Side-chain swaps in a nanobody against a Cryptococcus OTU domain protein

The target was the OTU domain-containing protein from Cryptococcus neoformans var. grubii: MCFPGLYEDSGTATPLQQQFPEQSSPTRQRDTPDNLRFPNTPSNLRPIQFPYTQADIVPIPGYPGWGRTNWTIGDGNCQFRAFAKALDNDRTSHQEVRRRVAQAMVQWPWRDFISHNYVSQQELEEDARRLAQDREWGNSTSLWLMGALWEVSIAVLHIDAHGSLSWLMGYSGLDDAYLCLAFINGNHYENLLHL

The starting nanobody, numbered sequentially rather than by an antibody scheme: EVQLVESGGGLVQAGGSLRLSCAASGRGFEYYVFGWFRQAPGKERTFVARIGADGRNTYYADSVKGRFTISRDNAKNTVYLQMNSLKPEDTAIYYCAAKLVFRPRDSYDYWGQGTQVTVSS

Folding the sequences together gives this model.
Amino acid sequence: MCFPGLYEDSGTATPLQQQFPEQSSPTRQRDTPDNLRFPNTPSNLRPIQFPYTQADIVPIPGYPGWGRTNWTIGDGNCQFRAFAKALDNDRTSHQEVRRRVAQAMVQWPWRDFISHNYVSQQELEEDARRLAQDREWGNSTSLWLMGALWEVSIAVLHIDAHGSLSWLMGYSGLDDAYLCLAFINGNHYENLLHL
Amino acid sequence: EVQLVESGGGLVQAGGSLRLSCAASGRGFEYYVFGWFRQAPGKERTFVARIGADGRNTYYADSVKGRFTISRDNAKNTVYLQMNSLKPEDTAIYYCAAKLVFRPRDSYDYWGQGTQVTVSS
Repeated sequence: MCFPGLYEDSGTATPLQQQFPEQSSPTRQRDTPDNLRFPNTPSNLRPIQFPYTQADIVPIPGYPGWGRTNWTIGDGNCQFRAFAKALDNDRTSHQEVRRRVAQAMVQWPWRDFISHNYVSQQELEEDARRLAQDREWGNSTSLWLMGALWEVSIAVLHIDAHGSLSWLMGYSGLDDAYLCLAFINGNHYENLLHL
Repeated sequence: EVQLVESGGGLVQAGGSLRLSCAASGRGFEYYVFGWFRQAPGKERTFVARIGADGRNTYYADSVKGRFTISRDNAKNTVYLQMNSLKPEDTAIYYCAAKLVFRPRDSYDYWGQGTQVTVSS
């Protein structure tokens, strides 16, 4: 279980899409929507890079042609695990993903860009220390950094507790090819497939 | 902050080749995406090619695909544009541009002064 009843918990209590509606600093964030959502299903997806069988696929109610997995361990690493799987089938381990994200939070140039998500330098440093630890939950900052560090666009299908679907932008990279994740009940990540 | 200086432009016959260089100075070369743009007389500046910070993500305008190759050498802090099979319509001032990797795709903050490429018939 990655979040206890909220989308993410970084000590800021900011919803995922509101923290990183685009790849902007606070000043340029006013030039982009705060809650960037795709109007429709993203059309340009990265090819899946991991083996699966039909038994691994859970259908998404009301969304024909789409499935998600149910294999991500709910140990607080699920955002990092789902990303590493989608990225290169765990050739880059989820531990390495976590390490690089936490390191980038306190390094130029990413630190300067993400600082608007925090009320203070101390709060940013506290979240960086938290995110460095195994089993600590990812947040919108960590997801954005995954996209920035690996230079991949990230789209997230949010499936809420009532079954409602929305597409959120986790990171908008250099091209339009999107790595896709499922975000389920505001607290768990899985891999997402378009069949 | 990064400063960019282009070189390698000149006059070349159609079908010929040129290699443009963009020397980057300043902090953090490895965190920048670089692009080449060109501006023909009386026209708006247009995109030619870009290369991601790690050198793996490359993208080209349709008009130059297969003829131009963008590359970077992190040891020399230099970006290159190899231009082959040049056509008269490639005649333009070529600009090198840079942005930090997380900046919007089309939001380049740093620009060189340009180098002239002239392709004769």

All structures and binding effects described here were computed, and none was measured.

Step 1. Relative to the starting design, the first incumbent, L100R seemed to strongly disfavor complex formation in the prediction. Binder L100, in CDR3, had rested against target W108 and P109, whereas the arginine variant had no reliable pose. A long, charged side chain probably suited that nonpolar surface poorly, and leucine stayed.

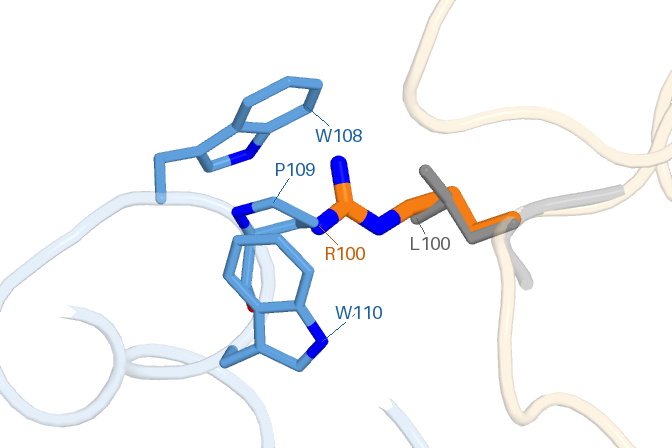
L100R laid onto the earlier pose near target W108, P109 and W110, with the old side chain gray, the new one orange and target residues blue. Dashes in these pictures mark polar contacts in a single prediction; some don't hold up in repeat predictions, and the text doesn't count them.

Step 2. The F102W variant, set against the incumbent, was a weaker predicted binder. Binder F102, also in CDR3, had nestled among target P109, W110, F113 and W144, a largely aromatic pocket. The larger indole may have fitted awkwardly, although the variant could not be placed well enough to tell. The swap was dropped.

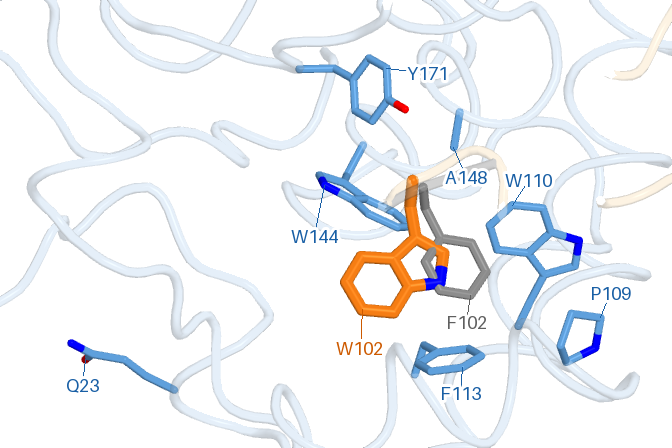
F102W beside target P109, W110, F113 and W144.

Step 3. The computed affinity of Y31K/F102E/R103L came out far behind the incumbent's. In the binder, Y31 of CDR1 had lain against target W108, P109 and W110, F102 had occupied the pocket, and R103 of CDR3 had lacked a steady partner. No dependable pose emerged. Trading two contacting rings for charges was a plausible cause, but the three swaps could not be separated, and none was kept.

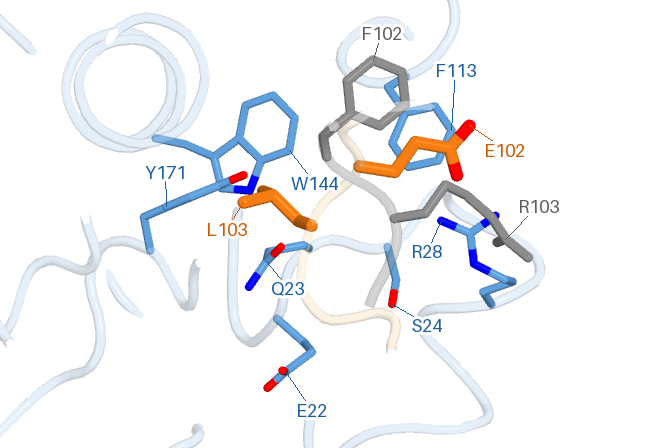
F102E and R103L laid onto the earlier pose, with target F113, W144 and Y171.

Step 4. As for F102S, this binder was predicted to hold the target much more loosely than the incumbent did. Its placement was uncertain, but a small, polar serine presumably could not replace the ring's packing against target P109, W110, F113 and W144. Phenylalanine remained.

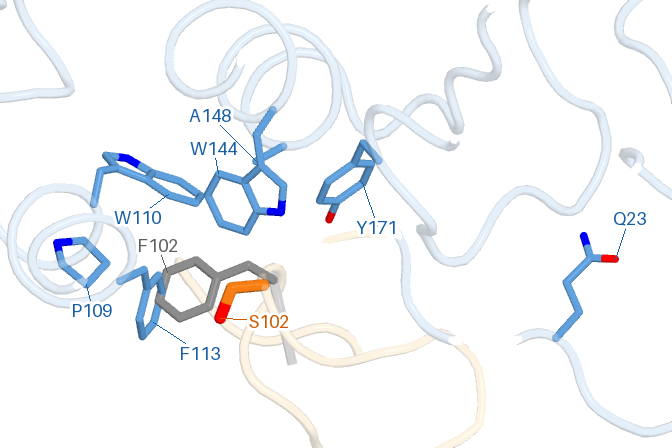
F102S among target P109, W110, F113 and W144.

Step 5. The computed verdict on N57I was that it strengthened binding over the incumbent. Binder N57, in CDR2, had only grazed target E151 and L174, while isoleucine packed against E151, perhaps along the nonpolar stem of that side chain. The pose also shifted, and binder Y31 gained a hydrogen bond to target Q107, so the benefit need not have been local. The N57I variant became the incumbent.

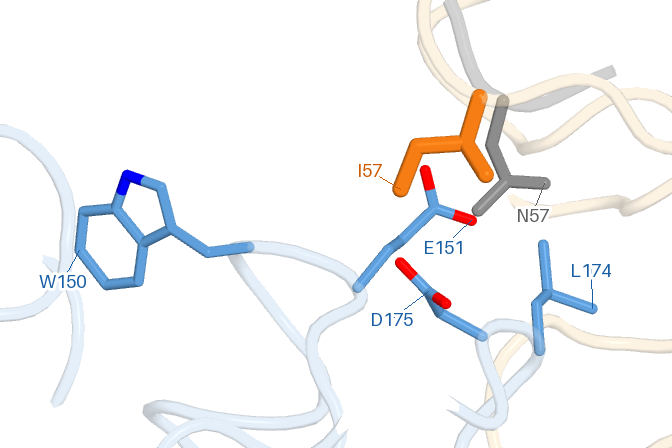
N57I near target W150, E151, L174 and D175.

Step 6. With R27S/F102S/R105W made, the binder was expected to bind far worse than the incumbent. Binder R27, in CDR1, had leaned on target W108, and binder R105, in CDR3, had formed a salt bridge with target D176. The discarded variant gave no trustworthy pose. Because F102S had already been very costly alone, this said little about either arginine.

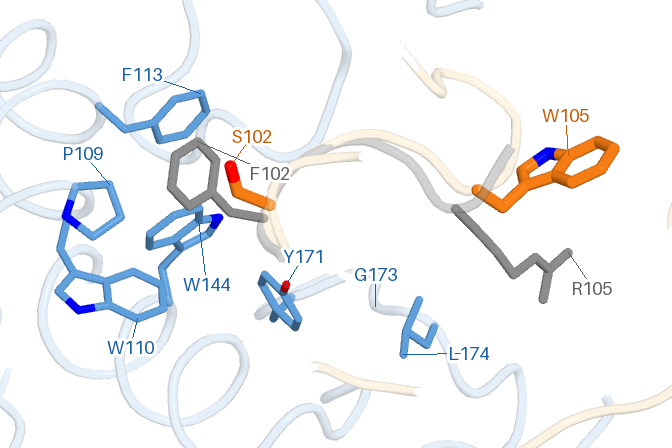
R105W and F102S laid onto the earlier pose, with target W110, F113, W144 and L174.

Step 7. Relative to the incumbent, F102W, now on the N57I background, seemed to sharply disfavor the modelled complex. Phenylalanine had still been touching target P109, W110, F113 and W144, and tryptophan again left the pose unresolved. This second rejection supported the idea that the pocket did not welcome a larger ring.

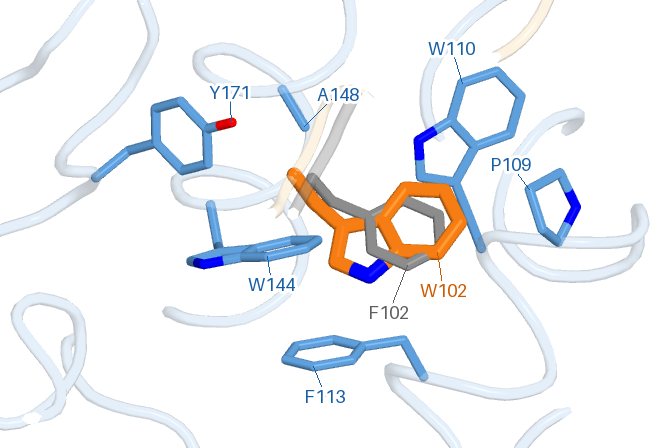
F102W with target W110, F113, W144 and Y171.

Step 8. The R103L variant, set against the incumbent, was a much weaker predicted binder. Binder R103 had made no consistent contact with the target, and the leucine variant could not be placed reliably, so the contacts did not explain the loss. The incumbent stood.

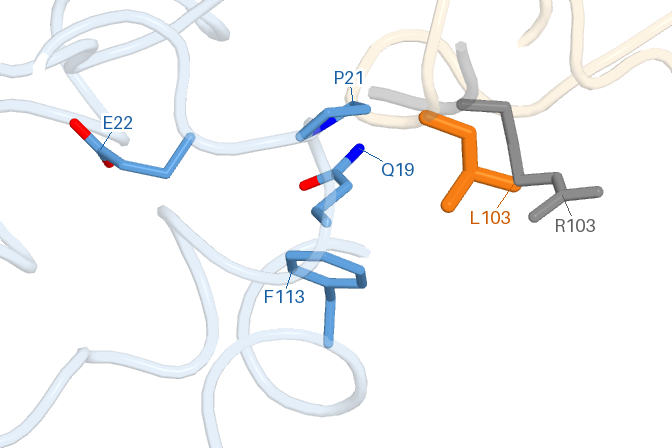
R103L near target Q19, P21, E22 and F113.

Step 9. The predicted affinity of Y31I came out behind the incumbent's. Isoleucine still touched target W108 and P109 but lacked tyrosine's contact with W110 and its hydrogen bond to Q107. The pose moved, and binder L100 came away from target P109. Tyrosine was retained, its longer reach and hydroxyl apparently serving this patch better than a short, branched side chain.

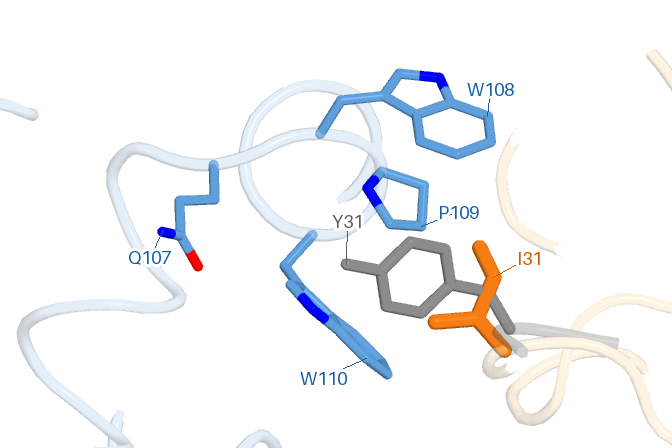
Y31I against target Q107, W108, P109 and W110.

Step 10. As for G52V/L100G/F102Y, this binder was modelled as binding far more loosely than the incumbent. Binder G52, in CDR2, had brushed target E151 and L174, while binder L100 had met target P109 and F102 had sat in the pocket. No credible pose remained. Crowding by valine, lost leucine packing or a buried hydroxyl could each have contributed, and all three swaps were dropped.

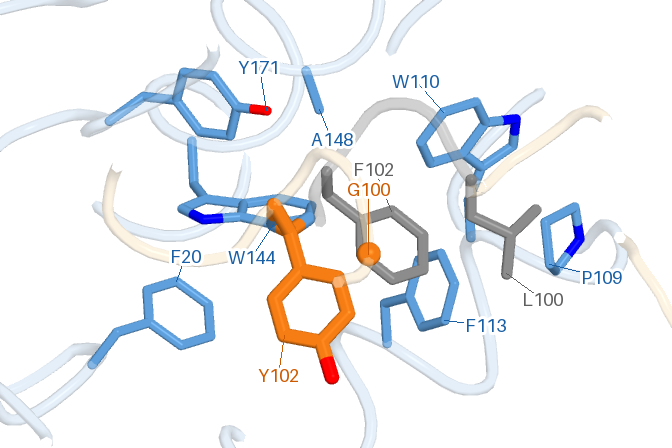
F102Y and L100G with target P109, W110, F113 and W144.

Step 11. The prediction for F102P/R103M/R105A was that it greatly weakened binding compared with the incumbent. These CDR3 swaps replaced the pocket ring and two arginines, including the one paired with target D176. With no settled pose and shape and charge changing together, no single swap could be blamed. The incumbent was unchanged.

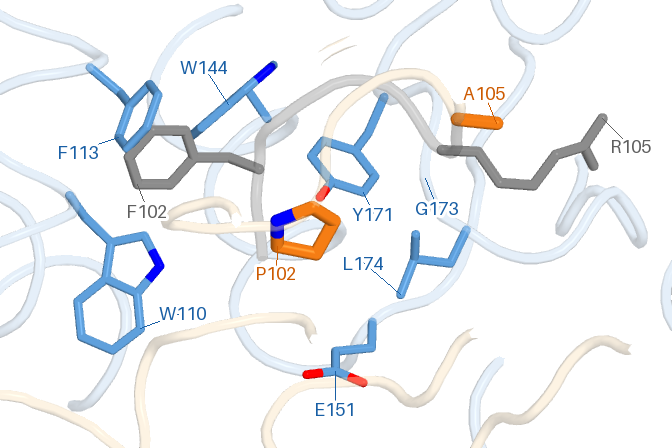
F102P and R105A near target W110, F113, W144 and L174.

Step 12. With D54L/I57N/R103L made, the binder was expected to bind far better than the incumbent. Binder D54, in CDR2, had held a negative charge close to target E151. Leucine kept the backbone hydrogen bond to E151 and added packing on target W150 and E151. In a shifted pose, the restored binder N57 traded isoleucine's E151 contact for a hydrogen bond to target D175, and binder L103 just reached target F113. Relief of charge repulsion was an attractive explanation, since the other two swaps ran against steps 5 and 8, but D54L was never tested alone. All three were carried forward.

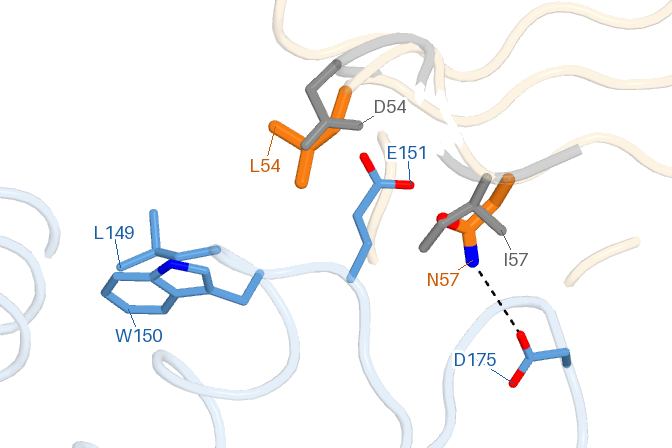
D54L and I57N beside target L149, W150, E151 and D175.

Step 13. Relative to the new incumbent, F102M seemed to leave predicted complex formation about unchanged. Methionine touched the same target residues, P109, W110, F113 and W144, although binder R105 lost its hydrogen bond to the backbone of target D175. A flexible, nonpolar chain could apparently stand in for the ring, but the incumbent kept F102.

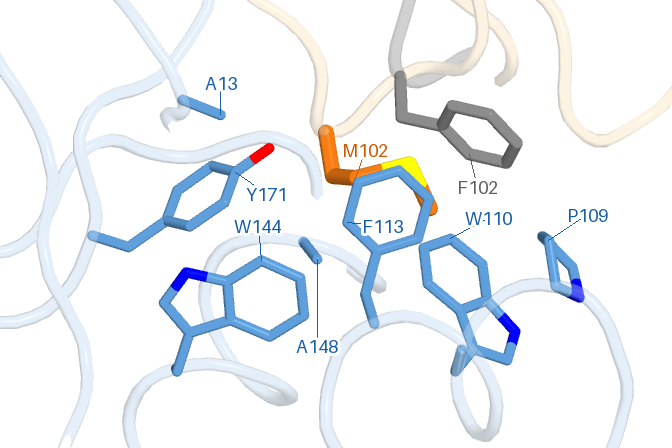
F102M among target P109, W110, F113 and W144.

Step 14. The Y31F/Y32G/R105E variant, set against the incumbent, was a far weaker computed binder. Binder Y31 had covered target W108, P109 and W110, with its CDR1 neighbor Y32 skimming W108. Binder R105 had packed against target L174 and D175, hydrogen bonded to their backbones and paired with D176. Glutamate may have been repelled by that acidic loop, and glycine may have loosened CDR1, but there was no firm pose to check either idea. None of the swaps was kept.

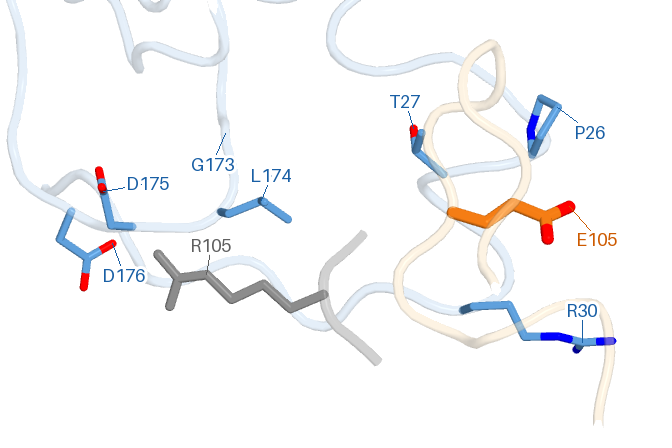
R105E laid onto the earlier pose near target L174, D175 and D176.

Step 15. The computed verdict on F102P was that it strengthened binding over the incumbent. Proline gave up target P109 but kept W110, F113 and W144, and binder L100 gained contacts with target W108 and F113. Binder R50 and R105 lost hydrogen bonds to the backbones of target L174 and D175, respectively. Proline may have held CDR3 in a shape that packed better overall. It joined the incumbent, despite having been part of the losing combination in step 11.

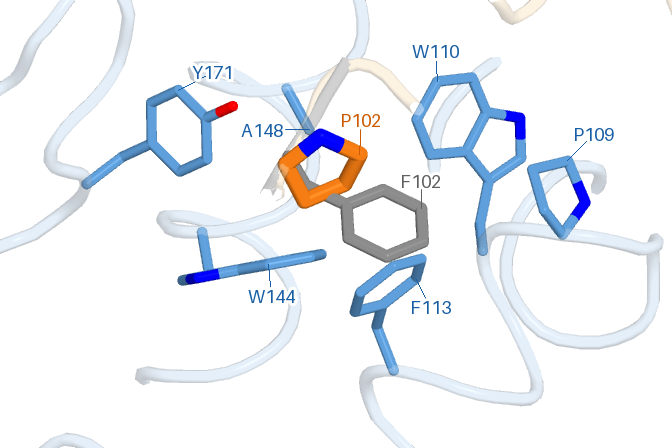
F102P with target P109, W110, F113 and W144.

Step 16. The modelled affinity of P102L came out far behind the incumbent's. Yet leucine kept target W110, F113 and W144 and also reached A148 and Y171. Binder R50 regained its hydrogen bond to target L174, and binder P104 met target D31. These contacts did not account for the drop. Losing proline's backbone constraint may have mattered, and P102 stayed.

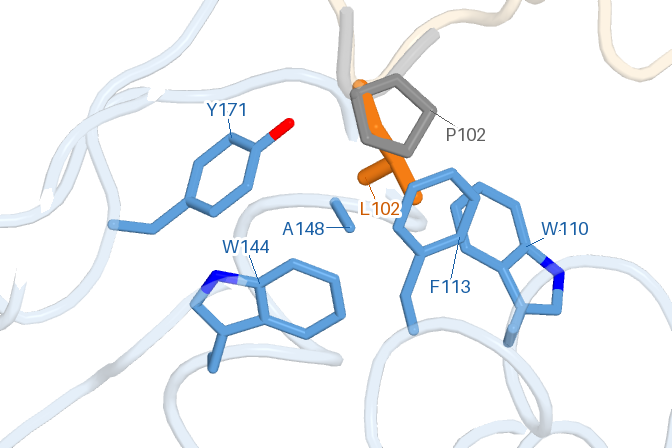
P102L, with the old binder laid onto the new pose, among target W110, F113, W144, A148 and Y171.

The best design overall, D54L/F102P/R103L relative to the start, had a confidently modelled interface and far better predicted binding than the starting nanobody: EVQLVESGGGLVQAGGSLRLSCAASGRGFEYYVFGWFRQAPGKERTFVARIGALGRNTYYADSVKGRFTISRDNAKNTVYLQMNSLKPEDTAIYYCAAKLVPLPRDSYDYWGQGTQVTVSS

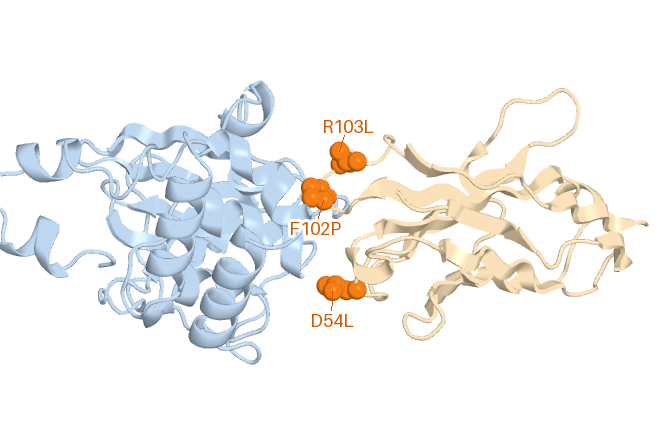
The whole final complex, with the target pale blue, the binder pale orange and the side chains changed by D54L/F102P/R103L as orange spheres.

The predictions favored nonpolar CDR3 residues against the target's aromatic helical surface. Binder L100 covered target W108, P109 and F113, binder V101 met target W110 and E151, and binder position 102 faced target W110, F113 and W144. Proline did best there once L54 and L103 were present, and methionine matched phenylalanine. Serine, tryptophan and leucine each lost to their incumbents, so hydrophobicity alone was not enough. Binder L103 ended up against target F113 but depended on its background.

Around that core, the predictions favored tyrosine at binder position 31, along target W108 to W110, and a CDR2 with leucine at 54 beside target W150 and E151. The best design also kept backbone hydrogen bonds from binder A53 and L54 to target E151, binder R27 on target W108, and binder V33, R50 and R105 around target L174. The predictions argued against arginine at binder position 100 and isoleucine at 31 and, from combined swaps only, against acidic side chains facing target E151, D175 or D176.